This target offers a binder a mostly greasy surface, formed by neighboring helices and the loops beside them, with a few small polar groups and a lysine at its edges. Oily side chains can bury themselves against such a surface, but each must fit the space it is given. The polar groups, meanwhile, need hydrogen-bonding partners, or they lose water and gain nothing in return. A good binder has to meet both demands at once.

The target is an anti-sigma factor antagonist from Pontibacter, and the sequence used here may be one domain of it. Proteins of this family bind anti-sigma factors and so help to free sigma factors for transcription. The binder is a nanobody, a single antibody domain that makes contact mainly through three loops, CDR1, CDR2 and CDR3.

Target sequence: MKKKTEEYSAQDFLVKVEQLDKVAVIRLAGELDANTAVAADDALSKAVMAAFEYLLIDCQDLRYISSAGVGVLLSSLHACTEKKIQIIFCGLQPKIKNVFAILGLENIITQTATREEALQYAASSAKPPLK
Starting nanobody sequence: DVQLQESGGGLVQAGGSLRLSCAASGSSIGDFTVGWWRQAPGKEREFVARISPDGREYLADSVKGRFTISIDSAENTLALQMNRLKPEDTAVYYCFAFDVDVYWGQGTQVTVSS

Backbone model:
Amino acid sequence: MKKKTEEYSAQDFLVKVEQLDKVAVIRLAGELDANTAVAADDALSKAVMAAFEYLLIDCQDLRYISSAGVGVLLSSLHACTEKKIQIIFCGLQPKIKNVFAILGLENIITQTATREEALQYAASSAKPPLK
Amino acid sequence: DVQLQESGGGLVQAGGSLRLSCAASGSSIGDFTVGWWRQAPGKEREFVARISPDGREYLADSVKGRFTISIDSAENTLALQMNRLKPEDTAVYYCFAFDVDVYWGQGTQVTVSS
Repeated sequence: MKKKTEEYSAQDFLVKVEQLDKVAVIRLAGELDANTAVAADDALSKAVMAAFEYLLIDCQDLRYISSAGVGVLLSSLHACTEKKIQIIFCGLQPKIKNVFAILGLENIITQTATREEALQYAASSAKPPLK
Repeated sequence: DVQLQESGGGLVQAGGSLRLSCAASGSSIGDFTVGWWRQAPGKEREFVARISPDGREYLADSVKGRFTISIDSAENTLALQMNRLKPEDTAVYYCFAFDVDVYWGQGTQVTVSS
């Protein structure tokens, strides 16, 4: 099985895209805000188009997110729902996890503590984790 | 920085309506994701609704079809129109604004009597 990767960089923000079999993996690092949202949206849109069953958003190195950044992630969630792609967030840092909670997103998104757990979830063809 | 001030709470009979307002000062409210949480006495706080700068709205299942969220850019205010109120809607309602940091209002009491 061959791994395909792409990397995007904009200011204090890095997006790395990998295709692992049926899983598209997006790594977000740095700050996702209005200045980096266009690059993030472009990378996520391409990943959604390439994904078969799963899109994994690895947020372990994502330090900050603004309203514009959340909007990009929610746009990707909507696109994945339309295409029947399961989106999974992993590695959310406490500040960003709190932002998702305040915005009422905890019960809408699938999240795991680590990338490995998210990949195990995807590999099992399992249903979303219990809330 | 933005400062938030709620108003419009009060006592209303079940089936009635109230309109809450959240006035923003110090910044344009349109630059934030803004919304409402509520907390009934002795209960955990509960998400009610939010609206993003791009106009996308999300309302909790418990209030869908009864509540409407909106922004008035000219008055720099967020509103929550609450229709067909139930006793279960009794709570302190807090507005919030999010850009990178989160800002909270002081809360306004809504009491729905049977």

Residues are numbered sequentially along each chain, not by an antibody scheme. All structures here are computed, and every claim about binding comes from a structure prediction model, not from an experiment at the bench.

On the target, Val70, Leu74, Val99, Ile102 and Leu103 supply much of the greasy helical surface, with Leu105 and Ile108 in a nearby loop. Ser66 and Ser67 are the small polar groups, and Lys95 carries the positive charge. In the starting model, the nanobody's Phe96 and Phe98, both in CDR3, lie against this surface. Arg50 in CDR2 hydrogen-bonds to the backbone of target Leu103, and Thr33 in CDR1 hydrogen-bonds to target Ser67 through both its backbone and its side chain.

The first mutant carries Phe32Arg, in CDR1, and the replacement is predicted to be advantageous. Phe32 only grazes target Ser67, and Arg32 does no more. The visible gain is at binder Asp99, whose side chain now hydrogen-bonds to the backbone of Ser67. Perhaps an aromatic ring with so little to bury against is cheap to give up for a charged side chain. Phe32Arg is kept, and this mutant becomes the current lead.

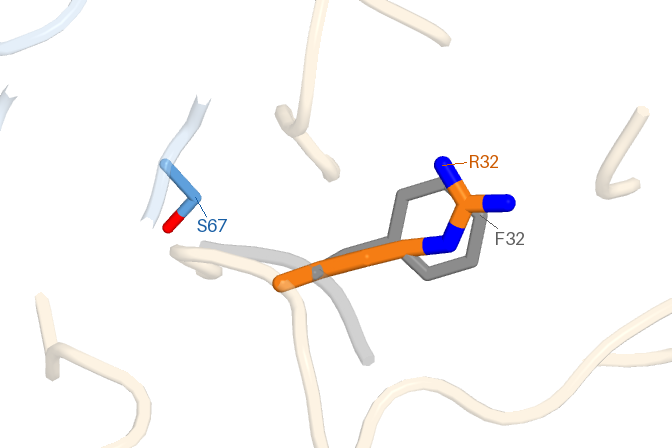
Phe32Arg near target Ser67, with the old side chain in gray, the new one in orange and the target in blue. The close-ups each come from a single predicted structure, whose polar contacts are dashed; the text counts only contacts that most of the models share.

The next mutant combines two replacements, Ser28Thr in CDR1 and Val100Gly in CDR3. Together they are predicted to be advantageous. Residue 28 has no lasting contact with the target before or after. Val100 rests against target Tyr64 and Ser66, whereas Gly100, with no side chain, makes only light contact with the stretch from Tyr64 to Ser67 and with Lys95. The smaller residue may suit this crowded spot, but the pair was made together, so neither can claim the credit. Both are carried forward.

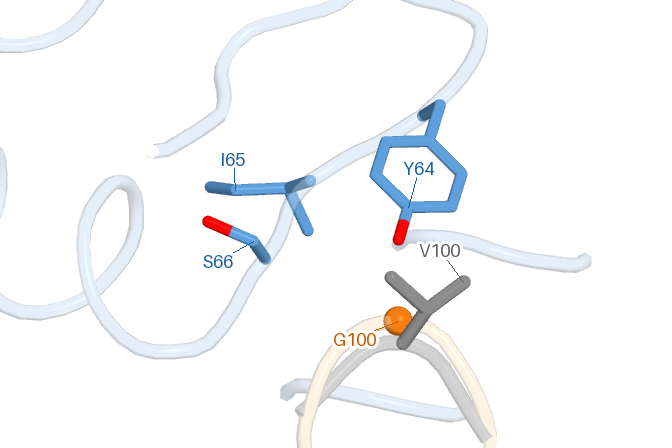
Val100Gly beside target Tyr64, Ile65 and Ser66.

Val102Leu, in CDR3, comes next, and it is predicted to be severely damaging. Val102 sits against target Ile102, a greasy partner for a greasy side chain. With leucine there, the model no longer places the residue with any certainty. Both side chains are oily, so the likelier problem is size: leucine is the bulkier of the two. The current lead keeps Val102.

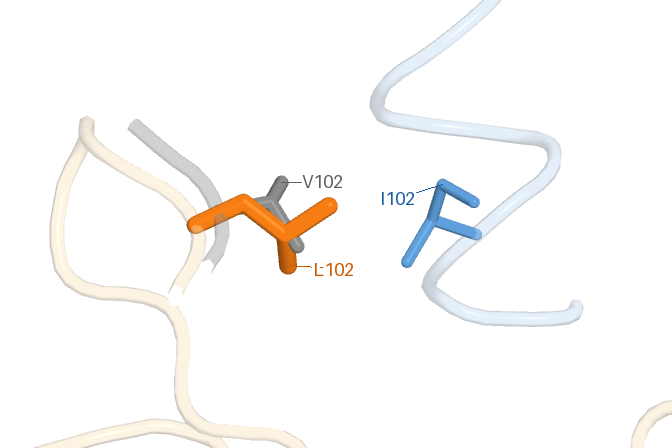
Val102Leu facing target Ile102.

Gly100Ser returns a small side chain to the position that has just become glycine. The replacement is predicted to be damaging. Ser100 does gain a contact with target Tyr64, but its neighbors shift: Phe98 loses target Ile65, and Asp99 exchanges its side-chain hydrogen bond to Ser67 for a backbone-to-backbone one. Even a small added side chain may be too much here. Glycine stays.

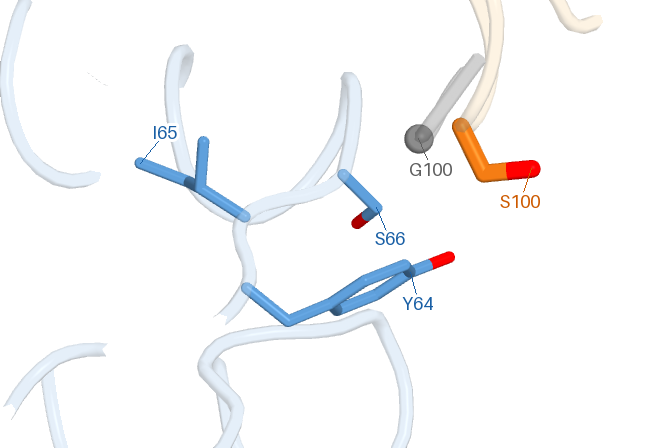
Gly100Ser beside target Tyr64, Ile65 and Ser66.

In CDR2, Pro53Leu is likewise predicted to be damaging. Pro53 lightly brushes target Ser67, while Leu53 presses more firmly against it. More contact, then, does not mean a better design. One plausible reason is that an oily leucine gains little from a polar serine. The mutant is set aside.

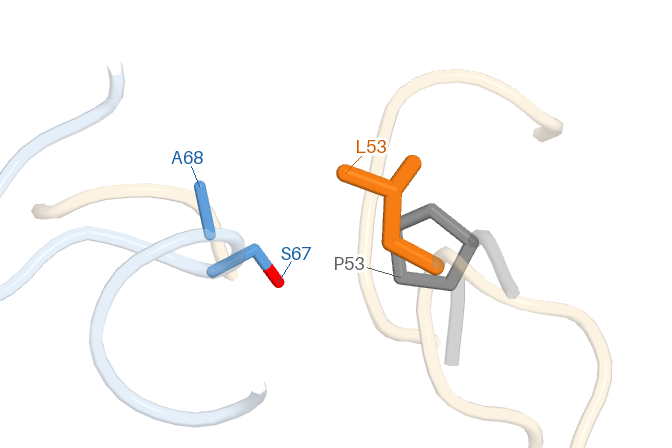
Pro53Leu near target Ser67 and Ala68.

Arg50Met, also in CDR2, is predicted to be severely damaging. Arg50 does two jobs in the current lead: its side chain hydrogen-bonds to the backbone of target Leu103 and also lies against that residue. The methionine has no confidently modelled position. It is oily enough for the surroundings but cannot offer arginine's hydrogen bond, which probably matters. Arg50 remains.

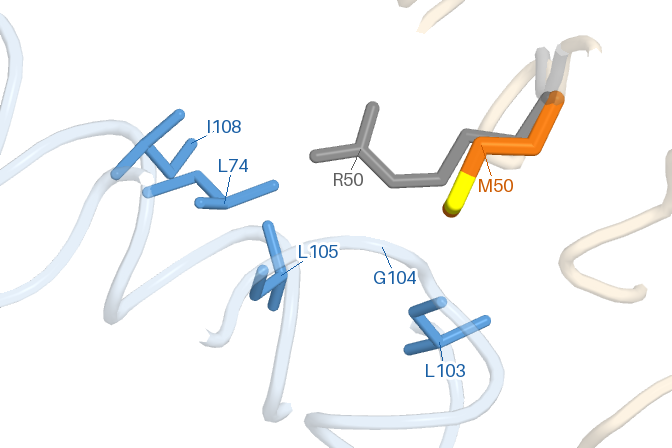
Arg50Met, laid onto the earlier design's pose, with target Leu74, Leu103, Gly104, Leu105 and Ile108.

With Glu57Pro, at the far end of CDR2, the replacement is predicted to be advantageous. Neither glutamate nor proline has a lasting contact with the target. Elsewhere, the backbone of binder Asp31 picks up a hydrogen bond to target Ser67, but nothing shows that this bond accounts for the gain. The contacts leave the result largely unexplained. Glu57Pro joins the current lead.

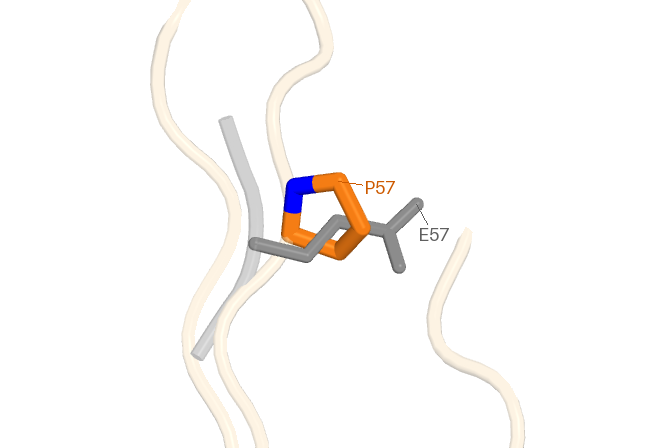
Glu57Pro in CDR2, with no target residue close enough to be drawn.

Val102Leu is now tried again, on the updated lead, and is once more predicted to be severely damaging. This time the leucine is placed clearly, and it touches the same residue as valine did, target Ile102. Keeping the contact therefore isn't enough. The extra bulk of leucine remains a reasonable suspect, since it applies in both attempts. Valine is retained.

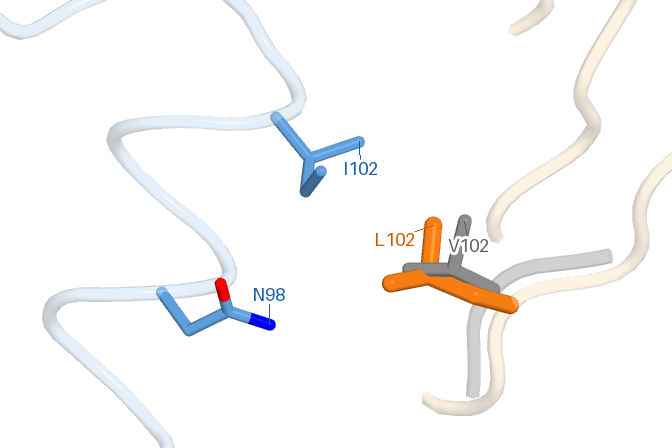
Val102Leu on the updated lead, with target Asn98 and Ile102.

Pro53Leu also gets a second attempt, and here it is predicted to be severely damaging, a heavier penalty than before. Leu53 reaches both Ser67 and Ala68 on the target, and binder Arg56 gains a contact with target His78. Against that, the backbone hydrogen bond from Asp31 to Ser67 disappears. Again the added contact doesn't pay, perhaps because much of it is oil against a polar serine. Pro53 stays.

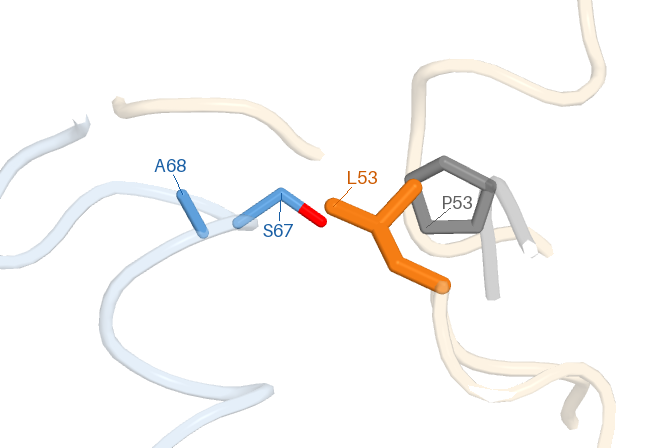
Pro53Leu on the updated lead, with target Ser67 and Ala68.

The following mutant makes both replacements at once, Pro53Leu with Val102Leu. The pair is predicted to be severely damaging, and neither leucine is modelled in a dependable position. Each replacement alone is already severely damaging on this same lead, so the result fits what came before. It gives no sign that one rescues the other. The current lead is unchanged.

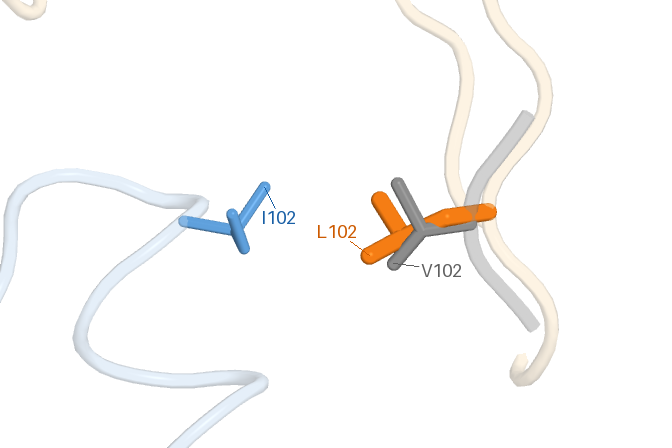
Val102Leu, from the mutant that also carries Pro53Leu, near target Ile102.

Gly30Thr, in CDR1, is predicted to be tolerated, with a ranking about level with the current lead. Neither glycine nor threonine settles against the target. The mutant does lose the backbone hydrogen bond from Asp31 to Ser67, yet hardly suffers for it, which suggests that this bond is not essential. With no clear gain, the replacement is not adopted.

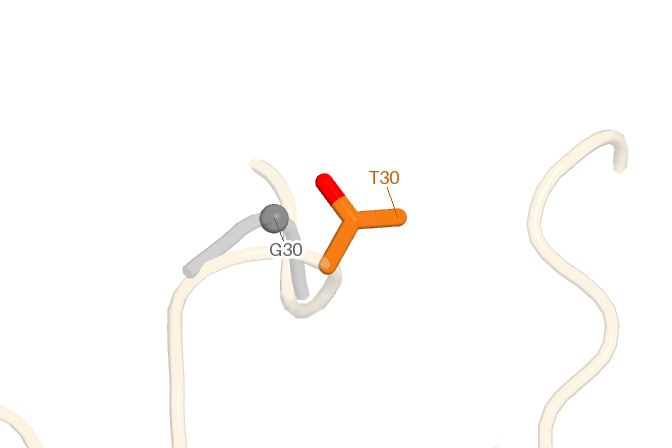
Gly30Thr in CDR1, with no target residue close enough to be drawn.

Phe96Tyr, in CDR3, is predicted to be severely damaging. Phe96 lies against target Ile102 and Leu103, two oily side chains. Tyrosine keeps the aromatic ring and adds one hydroxyl group, yet the model loses its firm placement. The likely lesson is that a polar group is costly where the neighbors are greasy. Phe96 is kept.

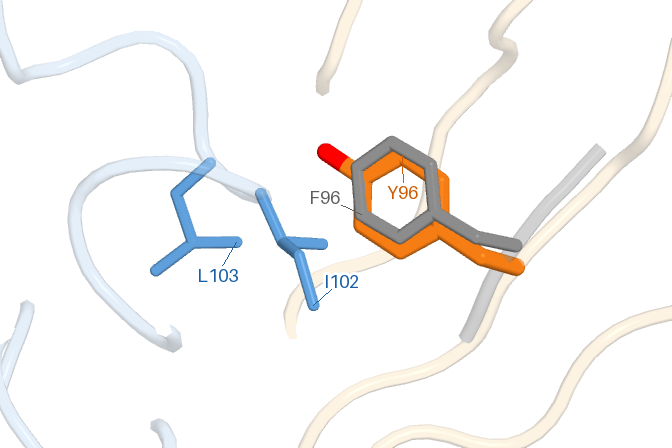
Phe96Tyr facing target Ile102 and Leu103.

Asp54Ala, in CDR2, is predicted to be advantageous. Neither side chain has a lasting contact with the target. What appears is a salt bridge elsewhere, between binder Asp101 in CDR3 and target Lys95, a natural pairing of opposite charges. How a change at residue 54 would bring that about, the contacts do not say. Asp54Ala is carried forward, giving a new current lead.

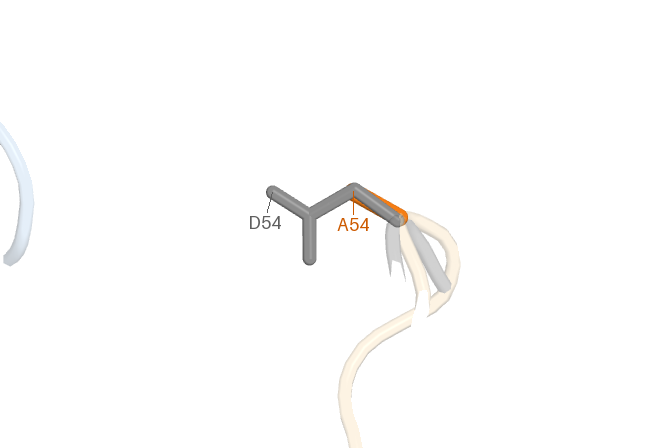
Asp54Ala in CDR2, with no target residue close enough to be drawn.

For Asp31Glu, in CDR1, the replacement is predicted to be tolerated, neither helping nor hurting noticeably. The hydrogen bond to target Ser67 comes from the backbone of residue 31, and it survives the change. Glutamate has the same charge as aspartate and is only slightly longer, so a mild outcome is unsurprising. Asp31 stays in the lead.

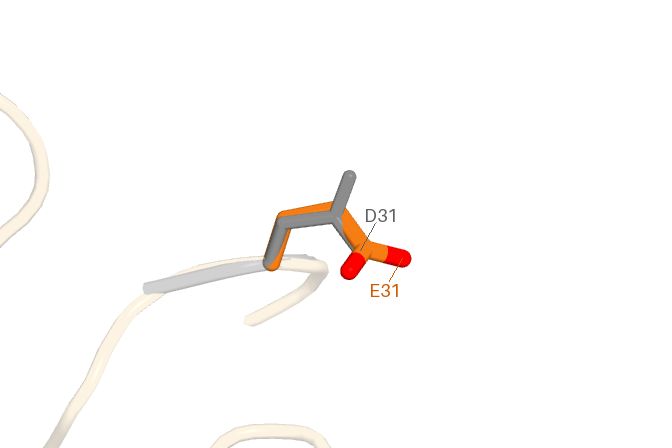
Asp31Glu in CDR1, with no target residue close enough to be drawn.

Arg50Gln revisits the CDR2 arginine, and it is predicted to be damaging. Gln50 still hydrogen-bonds to the backbone of target Leu103, but it no longer lies against that residue. The salt bridge between Asp101 and Lys95 goes too, while Arg56 gains a hydrogen bond and a contact with target His78. Glutamine is shorter than arginine and uncharged, so it probably does only part of arginine's work. Arg50 holds its place.

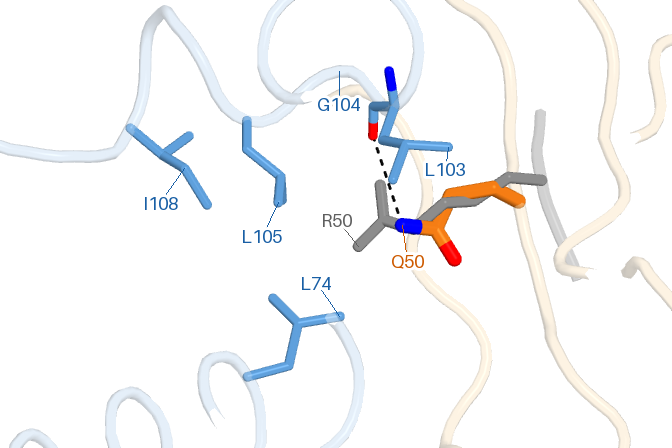
Arg50Gln near target Leu74, Leu103, Gly104, Leu105 and Ile108.

Phe96Ser, back in CDR3, is predicted to be severely damaging. Where phenylalanine covers target Ile102 and Leu103, serine is small and polar, and the model finds no reliable position for it. It can bury little oily surface, which likely explains the loss. The current lead goes on with Phe96.

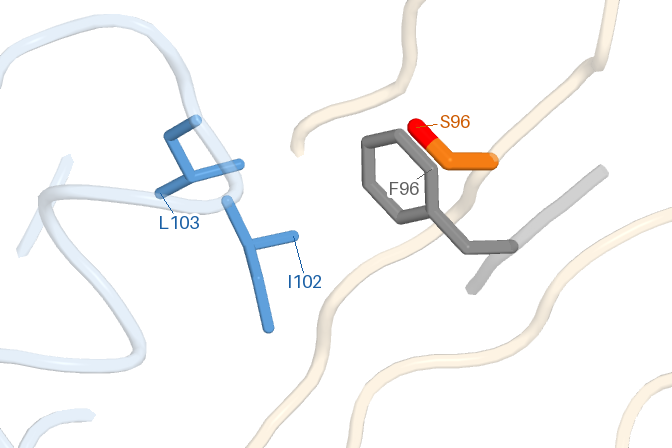
Phe96Ser facing target Ile102 and Leu103.

Phe98Val, two residues along, is predicted to be damaging. Phe98 touches six target residues: Ile65, Ser66, Ser67, Val70, Val99 and Leu103. Val98 holds on to Val99 alone, and Phe96 loses its contact with Leu103 as well. A new backbone hydrogen bond between Gly100 and target Ile65 does not make up for this. Valine is oily too, but probably too small to cover the same area. The mutant is not kept.

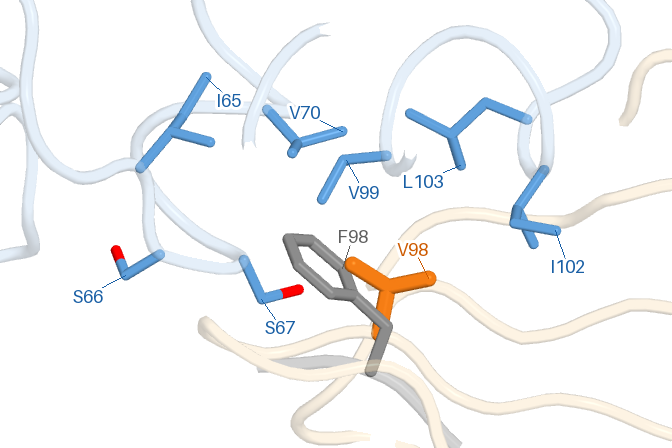
Phe98Val among target Ile65, Ser66, Ser67, Val70, Val99, Ile102 and Leu103.

The best design overall is therefore the lead established by Asp54Ala. It carries Ser28Thr, Phe32Arg, Asp54Ala, Glu57Pro and Val100Gly, and it is predicted to be far better than the starting nanobody, though its modelled interface earns only moderate confidence.

Final nanobody sequence: DVQLQESGGGLVQAGGSLRLSCAASGSTIGDRTVGWWRQAPGKEREFVARISPAGRPYLADSVKGRFTISIDSAENTLALQMNRLKPEDTAVYYCFAFDGDVYWGQGTQVTVSS

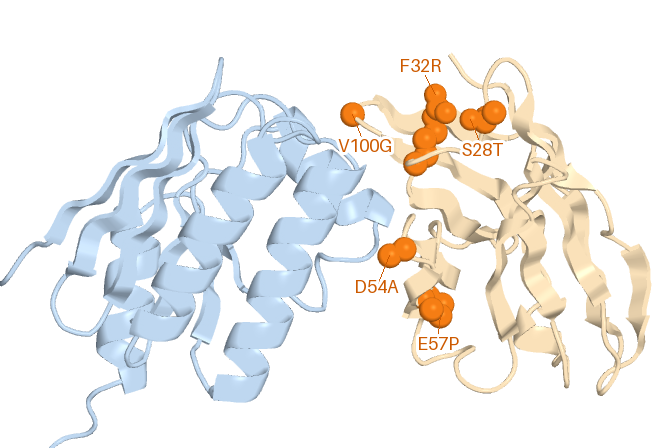
The whole final complex, with the target in pale blue, the nanobody in pale orange and the side chains that differ from the start as orange spheres.

What this target wants from a binder, as far as the predictions go, is a greasy core of well-fitted side chains with hydrogen bonds around it. Position 96 favors phenylalanine: both a tyrosine and a serine are severely damaging against target Ile102 and Leu103. Position 98 also favors phenylalanine, whose broad ring covers more than valine can. Position 102 favors valine, and leucine fails there even when it keeps its contact with Ile102. Avoid polar groups in this core, and do not assume that a larger oily side chain is a better one.

At position 50, the predictions favor a long side chain that can both hydrogen-bond to the backbone of Leu103 and lie against it. Arginine does both, glutamine only the first, and methionine neither with any confidence. At position 53, proline is preferred to leucine, despite leucine's extra contacts. Position 100 favors glycine over serine; its advantage over the original valine is less certain, because that change arrived with Ser28Thr.

Away from the core, arginine at 32, alanine at 54 and proline at 57 are each favored over the original residue, though their own contacts explain little of the benefit. Positions 30 and 31 tolerate the changes tried. The salt bridge from Asp101 to Lys95 and the side-chain hydrogen bond from Asp99 to Ser67 look worth preserving, but neither aspartate was itself replaced, so their value remains an inference. The same caution applies to Thr33, Trp37, Phe47, Tyr58 and Trp104, which touch the target in the final model but were never varied.